# Side-chain swaps in an antibody Fv against a MarR family regulator

The surface covered by this binder was largely helical, bordered by strand and loop residues, and it mixed positively charged side chains with polar and hydrophobic ones. It belonged to a MarR family EPS-associated transcriptional regulator from Pseudomonadota, of which the sequence below may represent one domain.

Target sequence: MPPPDELDLHLLRELSADPATSQRSLARRLGVSVGRINFCLRALADKGWIKASNFRRSDHKWAYAYLMTPTGVEQKLRLTRAFLQRKTLEYDRLTAELANLRREVAELPANERE

Starting antibody Fv: VH: QVQLQQSGPRLVRPSQTLSLTCAISGDSISNVEYYWSWIRQSPSRGLEWLGRTYLGFPQENDYAVSVKSRITVNPDTSRNQFTLQLNSVTPEDTALYYCARNYIDDEKFDIWGQGTLVTVSS VL: QSALTQPASVSGSPGQSITISCTGTSSNIGYSDYVSWYQQHPDKAPKVLLYEVSKRPSGVSSRFSGSKSGNTASLTISGLQAEDQADYHCSSVDSNELTVFGGGTKLTVL

Predicted starting complex, target first:
């Protein structure tokens, strides 16, 4: 299950791309339960980062769009920078690990290379 | 353990409003993982889903097309219960009424009330 | 008229397998895999047997299995037992995300 900050960012990115996407679609794409998506969307709305606006999808049911507020846009940017920083550190760590492994293979004694 | 306890009158005259209450114990009506539904059963129509309430984000009520013009499902968070109101009833509304919850992710109805047989007759 | 069509009755002898069909449209059974089956004994509320076409809740016997092809879902009960005598109901979620039920099937164990 992704950390809370990471899920918030992924939700904001999905909503930026398609404000009218369904919670079931979000849950499927993000690999979490619909209940978890619902909790997170409510939390984002309570913080003032998004708001729900309804529209008629069919004669039988309303649909919703989840619109980012100016505060939500600012917070999405903050979360994006934090995520990039974390991923950059992960990339650097893996790159260093690969460099160490390559050096270890190249330094194997000649008598063990047969 | 989750239980649903139904209450309400068993006899209603034609043209009046049918009102039933479903009290929830062991869970909260505000639990965003569940819809809270009314379903009725008669020999001629079998099980018939009538409508639901959802107190997640956003809050939603959904109703079956067949009753949409006459039905209201109302949540009451302070009493942890929800009600069915069906206006302008006729003898065709005579049925065994159930409340039930269904899980939002897979739509299974896993907990049902005990049932209330409502007769609509003069 | 129920949105989903089930046979009114089916029967079988102990030890046999039986299949109950549930036929809808491309707007419900054919639209999604939110197909469930419920067992109902006399004077009792329905009890879920299967959900998402073929998944069994904890405590439901593996004798109950489900499948779906096109607009028709099927419940199969293998190794039929006397306690399987009950009414069986199918449900689906339609393209408006509303629940619809079948008319029900009375299973008689001979």
């Amino acid at each position: 299950m992704p950390p809370p900050d990471e899920l918030d960012l992924h939700l904001l990115r999905e909503l930026s791309a398609d404000p009218a996407t369904s919670q079931r679609s979000l849950a499927r794409r993000l690999g979490v339960s619909v209940g978890r998506i619902n909790f997170c969307l409510r939390a984002l709305a309570d913080k003032g980062w998004i708001k729900a606006s309804n529209f008629r999808r069919s004669d039988h049911k309303w649909a919703y769009a989840y619109l980012m507020t100016p505060t939500g846009v600012e917070q999405k940017l903050r979360l994006t920078r934090a995520f990039l920083q974390r991923k950059t550190l992960e990339y650097d760590r893996l790159t260093a690990e690969l460099a160490n492994l390559r050096r270890e293979v190249a330094e194997l004694p000649a008598n063990e290379r047969e | 353990q989750v239980q649903l306890q139904q209450s309400g009158p068993r006899l209603v005259r034609p043209s009046q409003t049918l009102s039933l209450t479903c009290a929830i114990s062991g869970d909260s009506i505000s639990n965003v993982e569940y819809y809270w539904s009314w379903i009725r059963q008669s020999p001629s129509r079998g099980l018939e889903w009538l409508g639901r309430t959802y107190l997640g984000f956003p809050q939603e009520n959904d109703y079956a097309v067949s009753v949409k013009s006459r039905i209201t499902v109302n949540p009451d968070t302070s009493r942890n219960q929800f009600t069915l109101q069906l206006n302008s009833v006729t003898p065709e509304d005579t049925a065994l009424y159930y409340c039930a919850r269904n899980y939002i992710d897979d739509e299974k109805f896993d907990i049902w009330g005990q049932g209330t047989l409502v007769t609509v007759s003069s | 008229q129920s949105a989903l069509t089930q046979p009114a009755s089916v029967s079988g002898s102990p030890g046999q397998s039986i299949t109950i069909s549930c036929t809808g449209t491309s707007s419900n059974i054919g639209y999604s895999d939110y197909v469930s089956w419920y067992q109902q004994h006399p004077d009792k509320a329905p009890k879920v047997l299967l959900y998402e076409v073929s998944k069994r809740p904890s405590g439901v016997s593996s004798r109950f299995s489900g499948s779906k092809s096109g607009n028709t879902a099927s419940l199969t009960i293998s190794g039929l037992q006397a306690e399987d005598q009950a009414d069986y109901h199918c449900s689906s979620v339609d393209s408006n995300e509303l629940t619809v039920f079948g008319g029900g099937t009375k299973l008689t164990v001979l």

All structures came from modelling, and effects on binding were predicted from those models rather than measured. Binder residues carry the prefix VH or VL, and unprefixed residues belong to the target. Numbering runs sequentially along each chain and follows no antibody scheme. Each mutant was built on, and compared with, the best design so far, called the template.

## VH F57L

VH Phe57, in CDR-H2, rested against target Leu41, Arg42, Ala45, Ala52 and Tyr66, while its backbone hydrogen-bonded to Gln23 and Asn38. With leucine in its place, the mutant ranked far worse than the starting design.

The mutant could not be placed reliably on the target, so its contacts were unknown. Leucine is hydrophobic but smaller and branched, and it probably could not fill the space occupied by the flat aromatic ring.

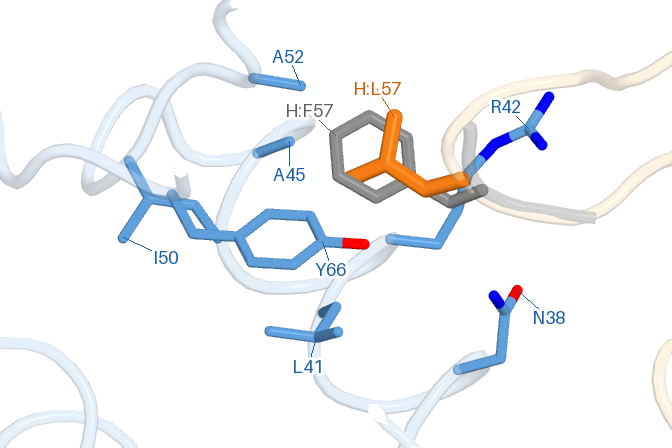
VH F57L is shown with the old side chain in gray, the new one in orange, and target residues, including Leu41, Arg42, Ala45 and Tyr66, in blue. Only one of the repeated predictions is pictured each time, with dashes for its possible hydrogen bonds; the text follows the consensus of the predictions, so the two can differ.

## VH L55Y

In the same loop, VH Leu55 hydrogen-bonded to target Arg42 through its backbone. A swap to tyrosine left the ranking about the same, and the template was retained.

The tyrosine only grazed Arg42, and VL Tyr34 lost its hydrogen bond to Arg24. Since the leucine side chain had not packed against the target, its identity may have mattered little.

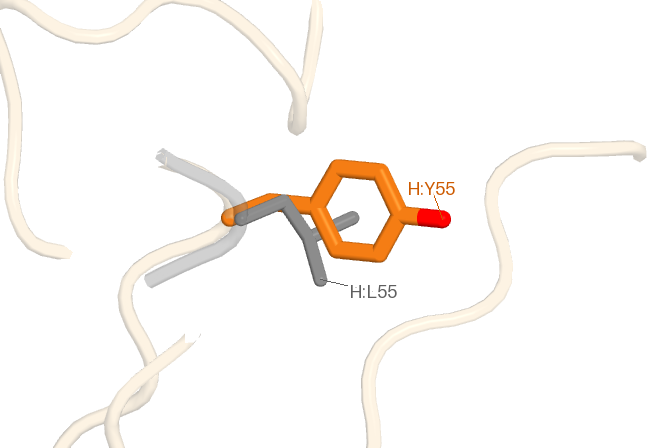
VH L55Y is shown with no target residue near enough to draw.

## VH P58E

VH Pro58, which lay against target Tyr64, was changed to glutamate. This mutant ranked far worse and was set aside.

Modelling gave no dependable arrangement of the complex. One likely difficulty was that a carboxylate pressed against an aromatic surface would shed water without gaining a charged partner.

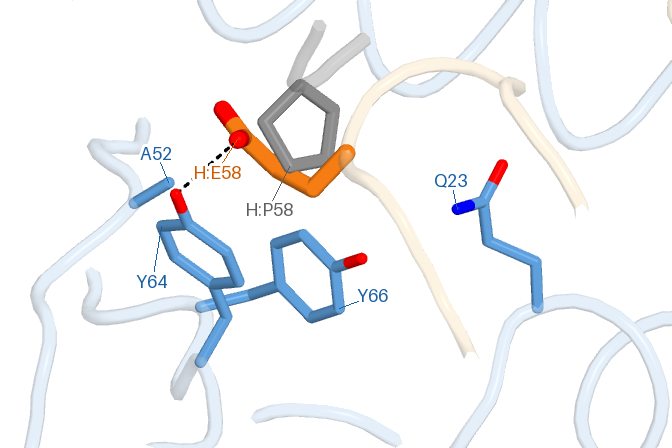
VH P58E appears beside target Gln23, Ala52, Tyr64 and Tyr66.

## VH Y54L

VH Tyr54, also in CDR-H2, both leaned on target Asn38 and hydrogen-bonded to it. Leucine at this position ranked worse, so the starting design remained the template.

The position of the mutant on the target was uncertain. Leucine has neither the reach of the ring nor its hydroxyl, and either loss could have contributed.

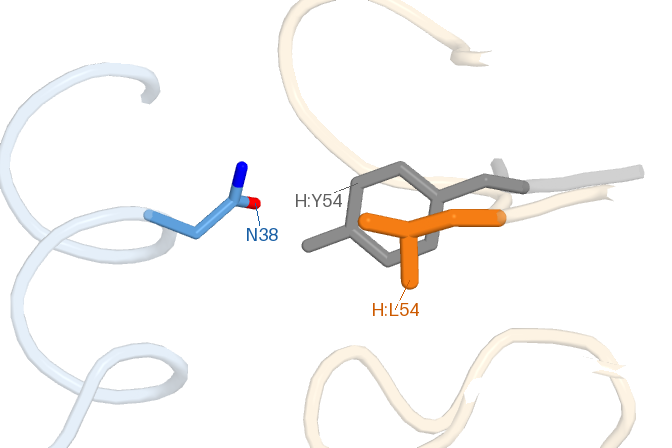
VH Y54L is drawn next to target Asn38.

## VH P58I

Isoleucine replaced VH Pro58, the residue resting on target Tyr64. The mutant ranked better and became the template.

VH Ile58 kept the Tyr64 contact and added a backbone hydrogen bond to Gln23, and the binder shifted on the target. VH Tyr54 now packed against Gln23 instead of Asn38, while VH Glu60 reached Ser22 and hydrogen-bonded to the Gln23 backbone. VH Leu55 lost its bond to Arg42, and VH Arg52 no longer sat close to the similarly charged Lys61.

Unlike glutamate, isoleucine kept the position nonpolar, and unlike proline, it offered a backbone NH and allowed the loop more freedom. That combination plausibly explained the gain, although the effects of the shift could not be separated from it.

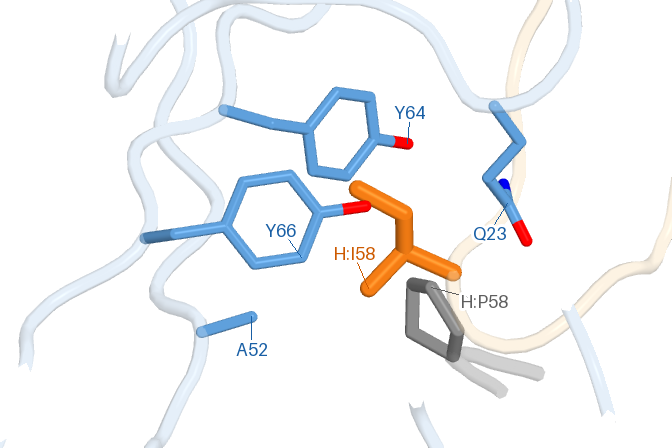
VH P58I is shown with target Gln23, Ala52, Tyr64 and Tyr66.

## VH Y103I

VH Tyr103, in CDR-H3, had no consistent contact with the target. Swapping it for isoleucine gave a design that ranked better, and the template now carried VH P58I/Y103I.

The isoleucine had no regular target partner either. Elsewhere, VL Val93 and VL Glu97 came to rest against Arg24, and the backbone of VH Lys68 gained a hydrogen bond to Lys61. The benefit was presumably indirect, perhaps through a change in how CDR-H3 sat among the neighboring loops.

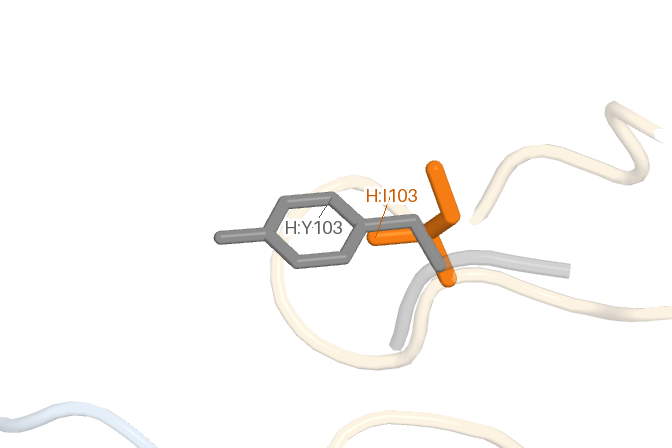
VH Y103I is shown without target residues, as none lay close enough to draw.

## VH D105Y

Further along CDR-H3, VH Asp105 fitted against target Ser33 and Val34 and hydrogen-bonded to the Val34 backbone. The tyrosine mutant ranked far worse, and aspartate stayed.

No trustworthy placement emerged for this mutant. Val34 lay at the start of a helical stretch, where exposed backbone NH groups commonly favor a small, negatively charged acceptor. A bulky neutral ring was probably a poor substitute.

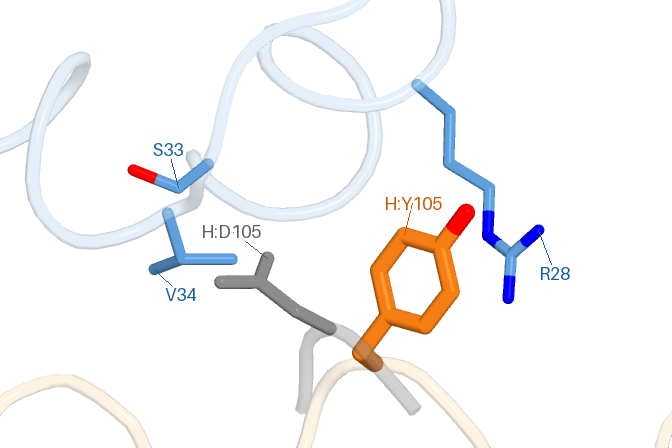
VH D105Y appears with target Arg28, Ser33 and Val34.

## VH Y54L on the P58I/Y103I template

In the current template, VH Tyr54 lay against target Gln23. Changing it to leucine in this setting again ranked worse, and the swap was dropped.

Leucine preserved the Gln23 contact, and VH Phe57 gained packing against Ala52, so the contacts did not explain the decline. Agreement between the two backgrounds nevertheless suggested that tyrosine supplied a shape or polarity that leucine lacked.

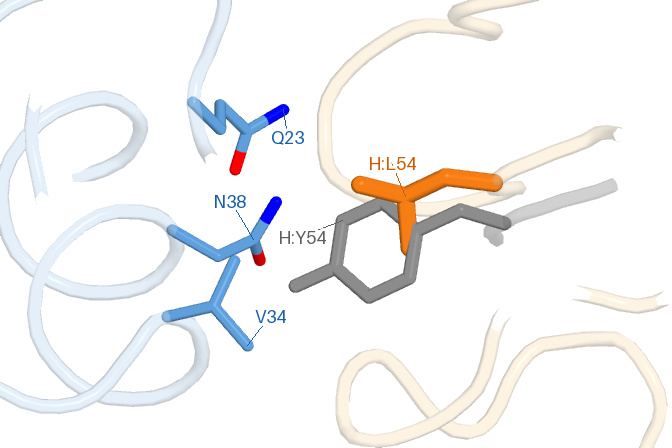
VH Y54L is drawn among target Gln23, Val34 and Asn38.

## VH D105Q

Glutamine was substituted for VH Asp105, the partner of target Ser33 and the Val34 backbone. The result ranked far worse, leaving the template unchanged.

Glutamine merely brushed Val32, Ser33 and Val34, and the hydrogen bond was gone. VH Lys68 and VH Ile71 also lost backbone bonds to Lys61, although VH Phe57 picked up Ala52. Together with the tyrosine result, this implied that the ability to hydrogen-bond was not enough. The site seemed to favor the charge of aspartate, its short length, or both.

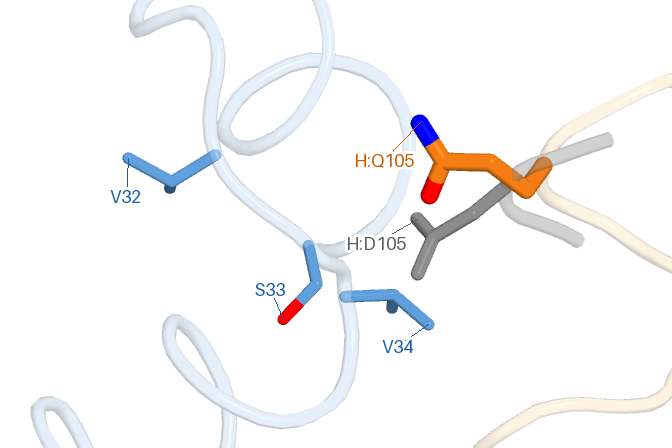
VH D105Q is shown beside target Val32, Ser33 and Val34.

## VH Y35D

VH Tyr35, in CDR-H1, lay alongside target Arg24 and was swapped for aspartate. Ranking better, this mutant took over as the template, which became VH Y35D/P58I/Y103I.

VH Asp35 formed a salt bridge with Arg24. Around it, VH Arg52 settled against Arg24 and VH Glu107 against Arg28. In exchange, Arg24 lost its packing with VL Val93 and its salt bridge with VL Glu97, and VH Lys68 lost its backbone bond to Lys61. A well-placed negative charge apparently suited Arg24 enough to outweigh these losses.

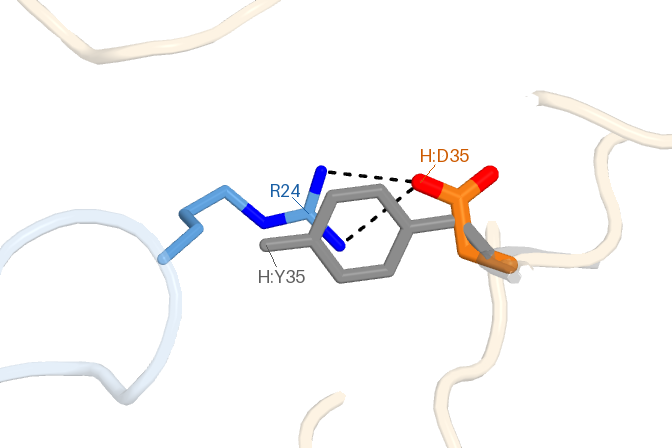
VH Y35D appears next to target Arg24.

## VH E60K

VH Glu60, in CDR-H2, touched target Ser22 and Gln23 and hydrogen-bonded to both the backbone and the side chain of Gln23. Reversing its charge with lysine made little difference to the ranking, and glutamate was kept.

Lysine gave up those bonds and lay against Ser22 and Tyr64, while VH Tyr54 switched its hydrogen bond from Asn38 to Gln23. The new contacts may have offset the lost ones.

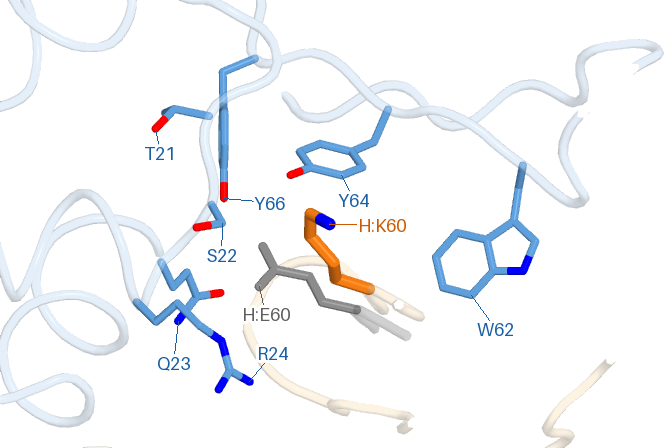
VH E60K is shown with nearby target residues, including Ser22, Gln23 and Tyr64.

## VH E60D

A swap to aspartate shortened VH Glu60 at its contact with target Ser22 and Gln23 while preserving the charge. The mutant ranked about level with the template and was not carried forward.

Aspartate maintained the Ser22 contact and the hydrogen bonds to Gln23, and VL Tyr34 gained a hydrogen bond to Arg28. Because lysine had also been tolerated, neither charge nor exact length appeared decisive here.

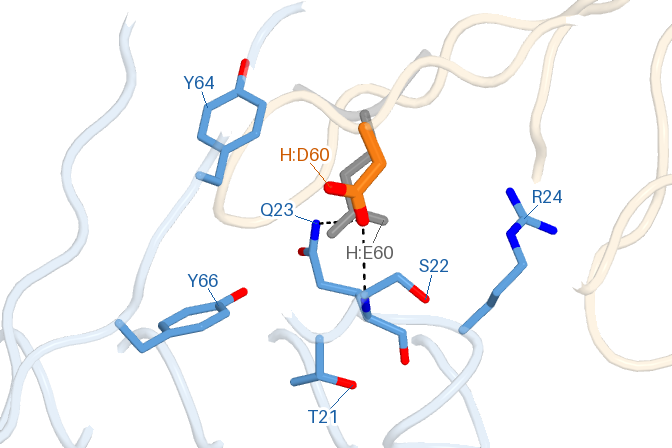
VH E60D is drawn with target residues that include Ser22, Gln23 and Arg24.

## VH N61G

The adjacent VH Asn61 made no lasting contact with the target. Removing its side chain by a swap to glycine left the rank essentially unchanged, so the template stood.

Glycine likewise stayed clear of the target, though VH Glu60 gained a contact with Tyr64. The loop seemed to tolerate the added flexibility.

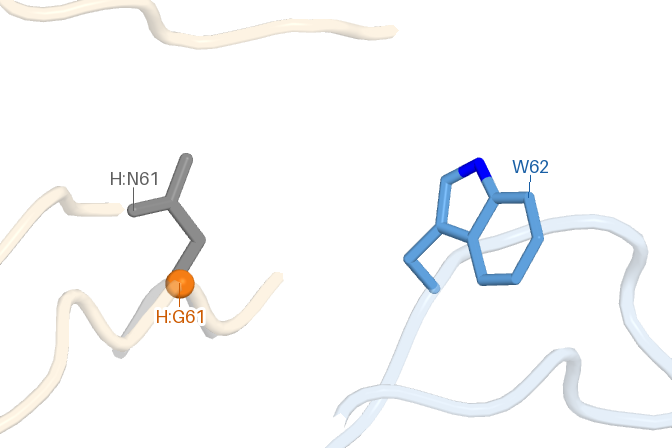
VH N61G is shown near target Trp62.

## VH E33Q

VH Glu33, in CDR-H1, only skimmed target Val34. Its neutral counterpart, glutamine, ranked about the same and was not adopted.

The contact with Val34 remained marginal. With no charged partner on the target, the carboxylate had probably contributed little.

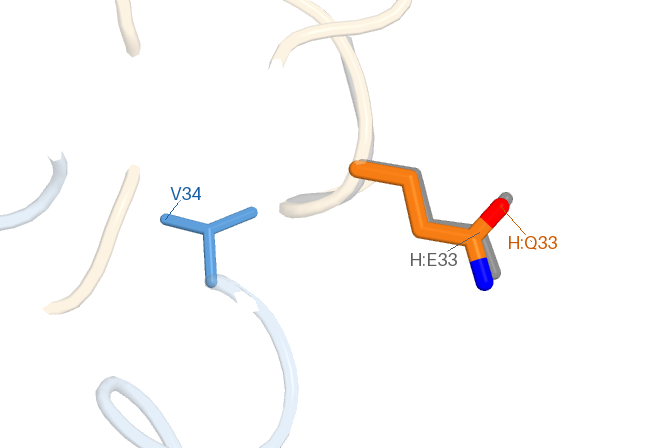
VH E33Q appears beside target Val34.

## VH N61I

VH Asn61, which lacked a regular target partner, was replaced by the hydrophobic isoleucine. The mutant ranked neither clearly better nor worse, and asparagine remained.

Isoleucine formed no stable contact of its own. Similar results with glycine, asparagine and isoleucine suggested that this side chain lay outside the working interface.

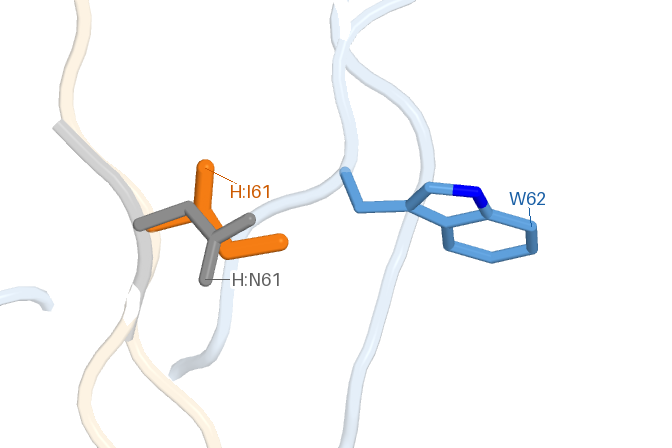
VH N61I is drawn near target Trp62.

## VH Y35D/P58I/Y103I and the target's preferences

The best design overall was VH Y35D/P58I/Y103I, with VL unchanged. It ranked far better than the starting design, and its interface was predicted with moderate confidence.

Final Fv: VH: QVQLQQSGPRLVRPSQTLSLTCAISGDSISNVEYDWSWIRQSPSRGLEWLGRTYLGFIQENDYAVSVKSRITVNPDTSRNQFTLQLNSVTPEDTALYYCARNIIDDEKFDIWGQGTLVTVSS VL: QSALTQPASVSGSPGQSITISCTGTSSNIGYSDYVSWYQQHPDKAPKVLLYEVSKRPSGVSSRFSGSKSGNTASLTISGLQAEDQADYHCSSVDSNELTVFGGGTKLTVL

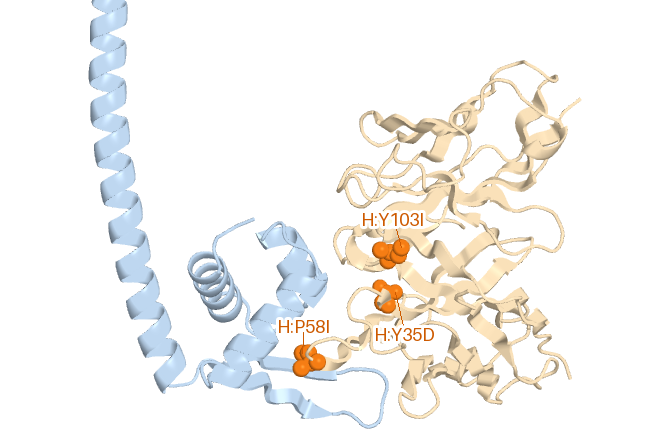
The whole final complex is shown with the target in pale blue, the binder in pale orange, and the side chains of VH Y35D/P58I/Y103I as orange spheres.

The predictions favored a binder that met the target's hydrophobic patch with CDR-H2. This meant an aromatic ring at VH 57 against Leu41, Arg42, Ala45 and Tyr66, and a nonpolar residue at VH 58 against Tyr64 and Tyr66, with isoleucine preferred to proline. Tyrosine was favored at VH 54, where it finally touched Gln23 and Val34 and hydrogen-bonded to Asn38.

On the polar part of the site, the models favored acidic side chains: aspartate at VH 35 for Arg24, and aspartate at VH 105 for the Val34 backbone. VH Glu107 also formed salt bridges with Arg24 and Arg28, as did VL Glu97 with Arg28, although neither glutamate was varied. Away from direct contact, isoleucine was preferred to tyrosine at VH 103, while VH 33, 55, 60 and 61 tolerated the swaps tried without benefiting. For predicted binding, the changes to avoid were leucine in place of the rings at VH 54 and 57, glutamate at VH 58, and a larger, neutral side chain at VH 105.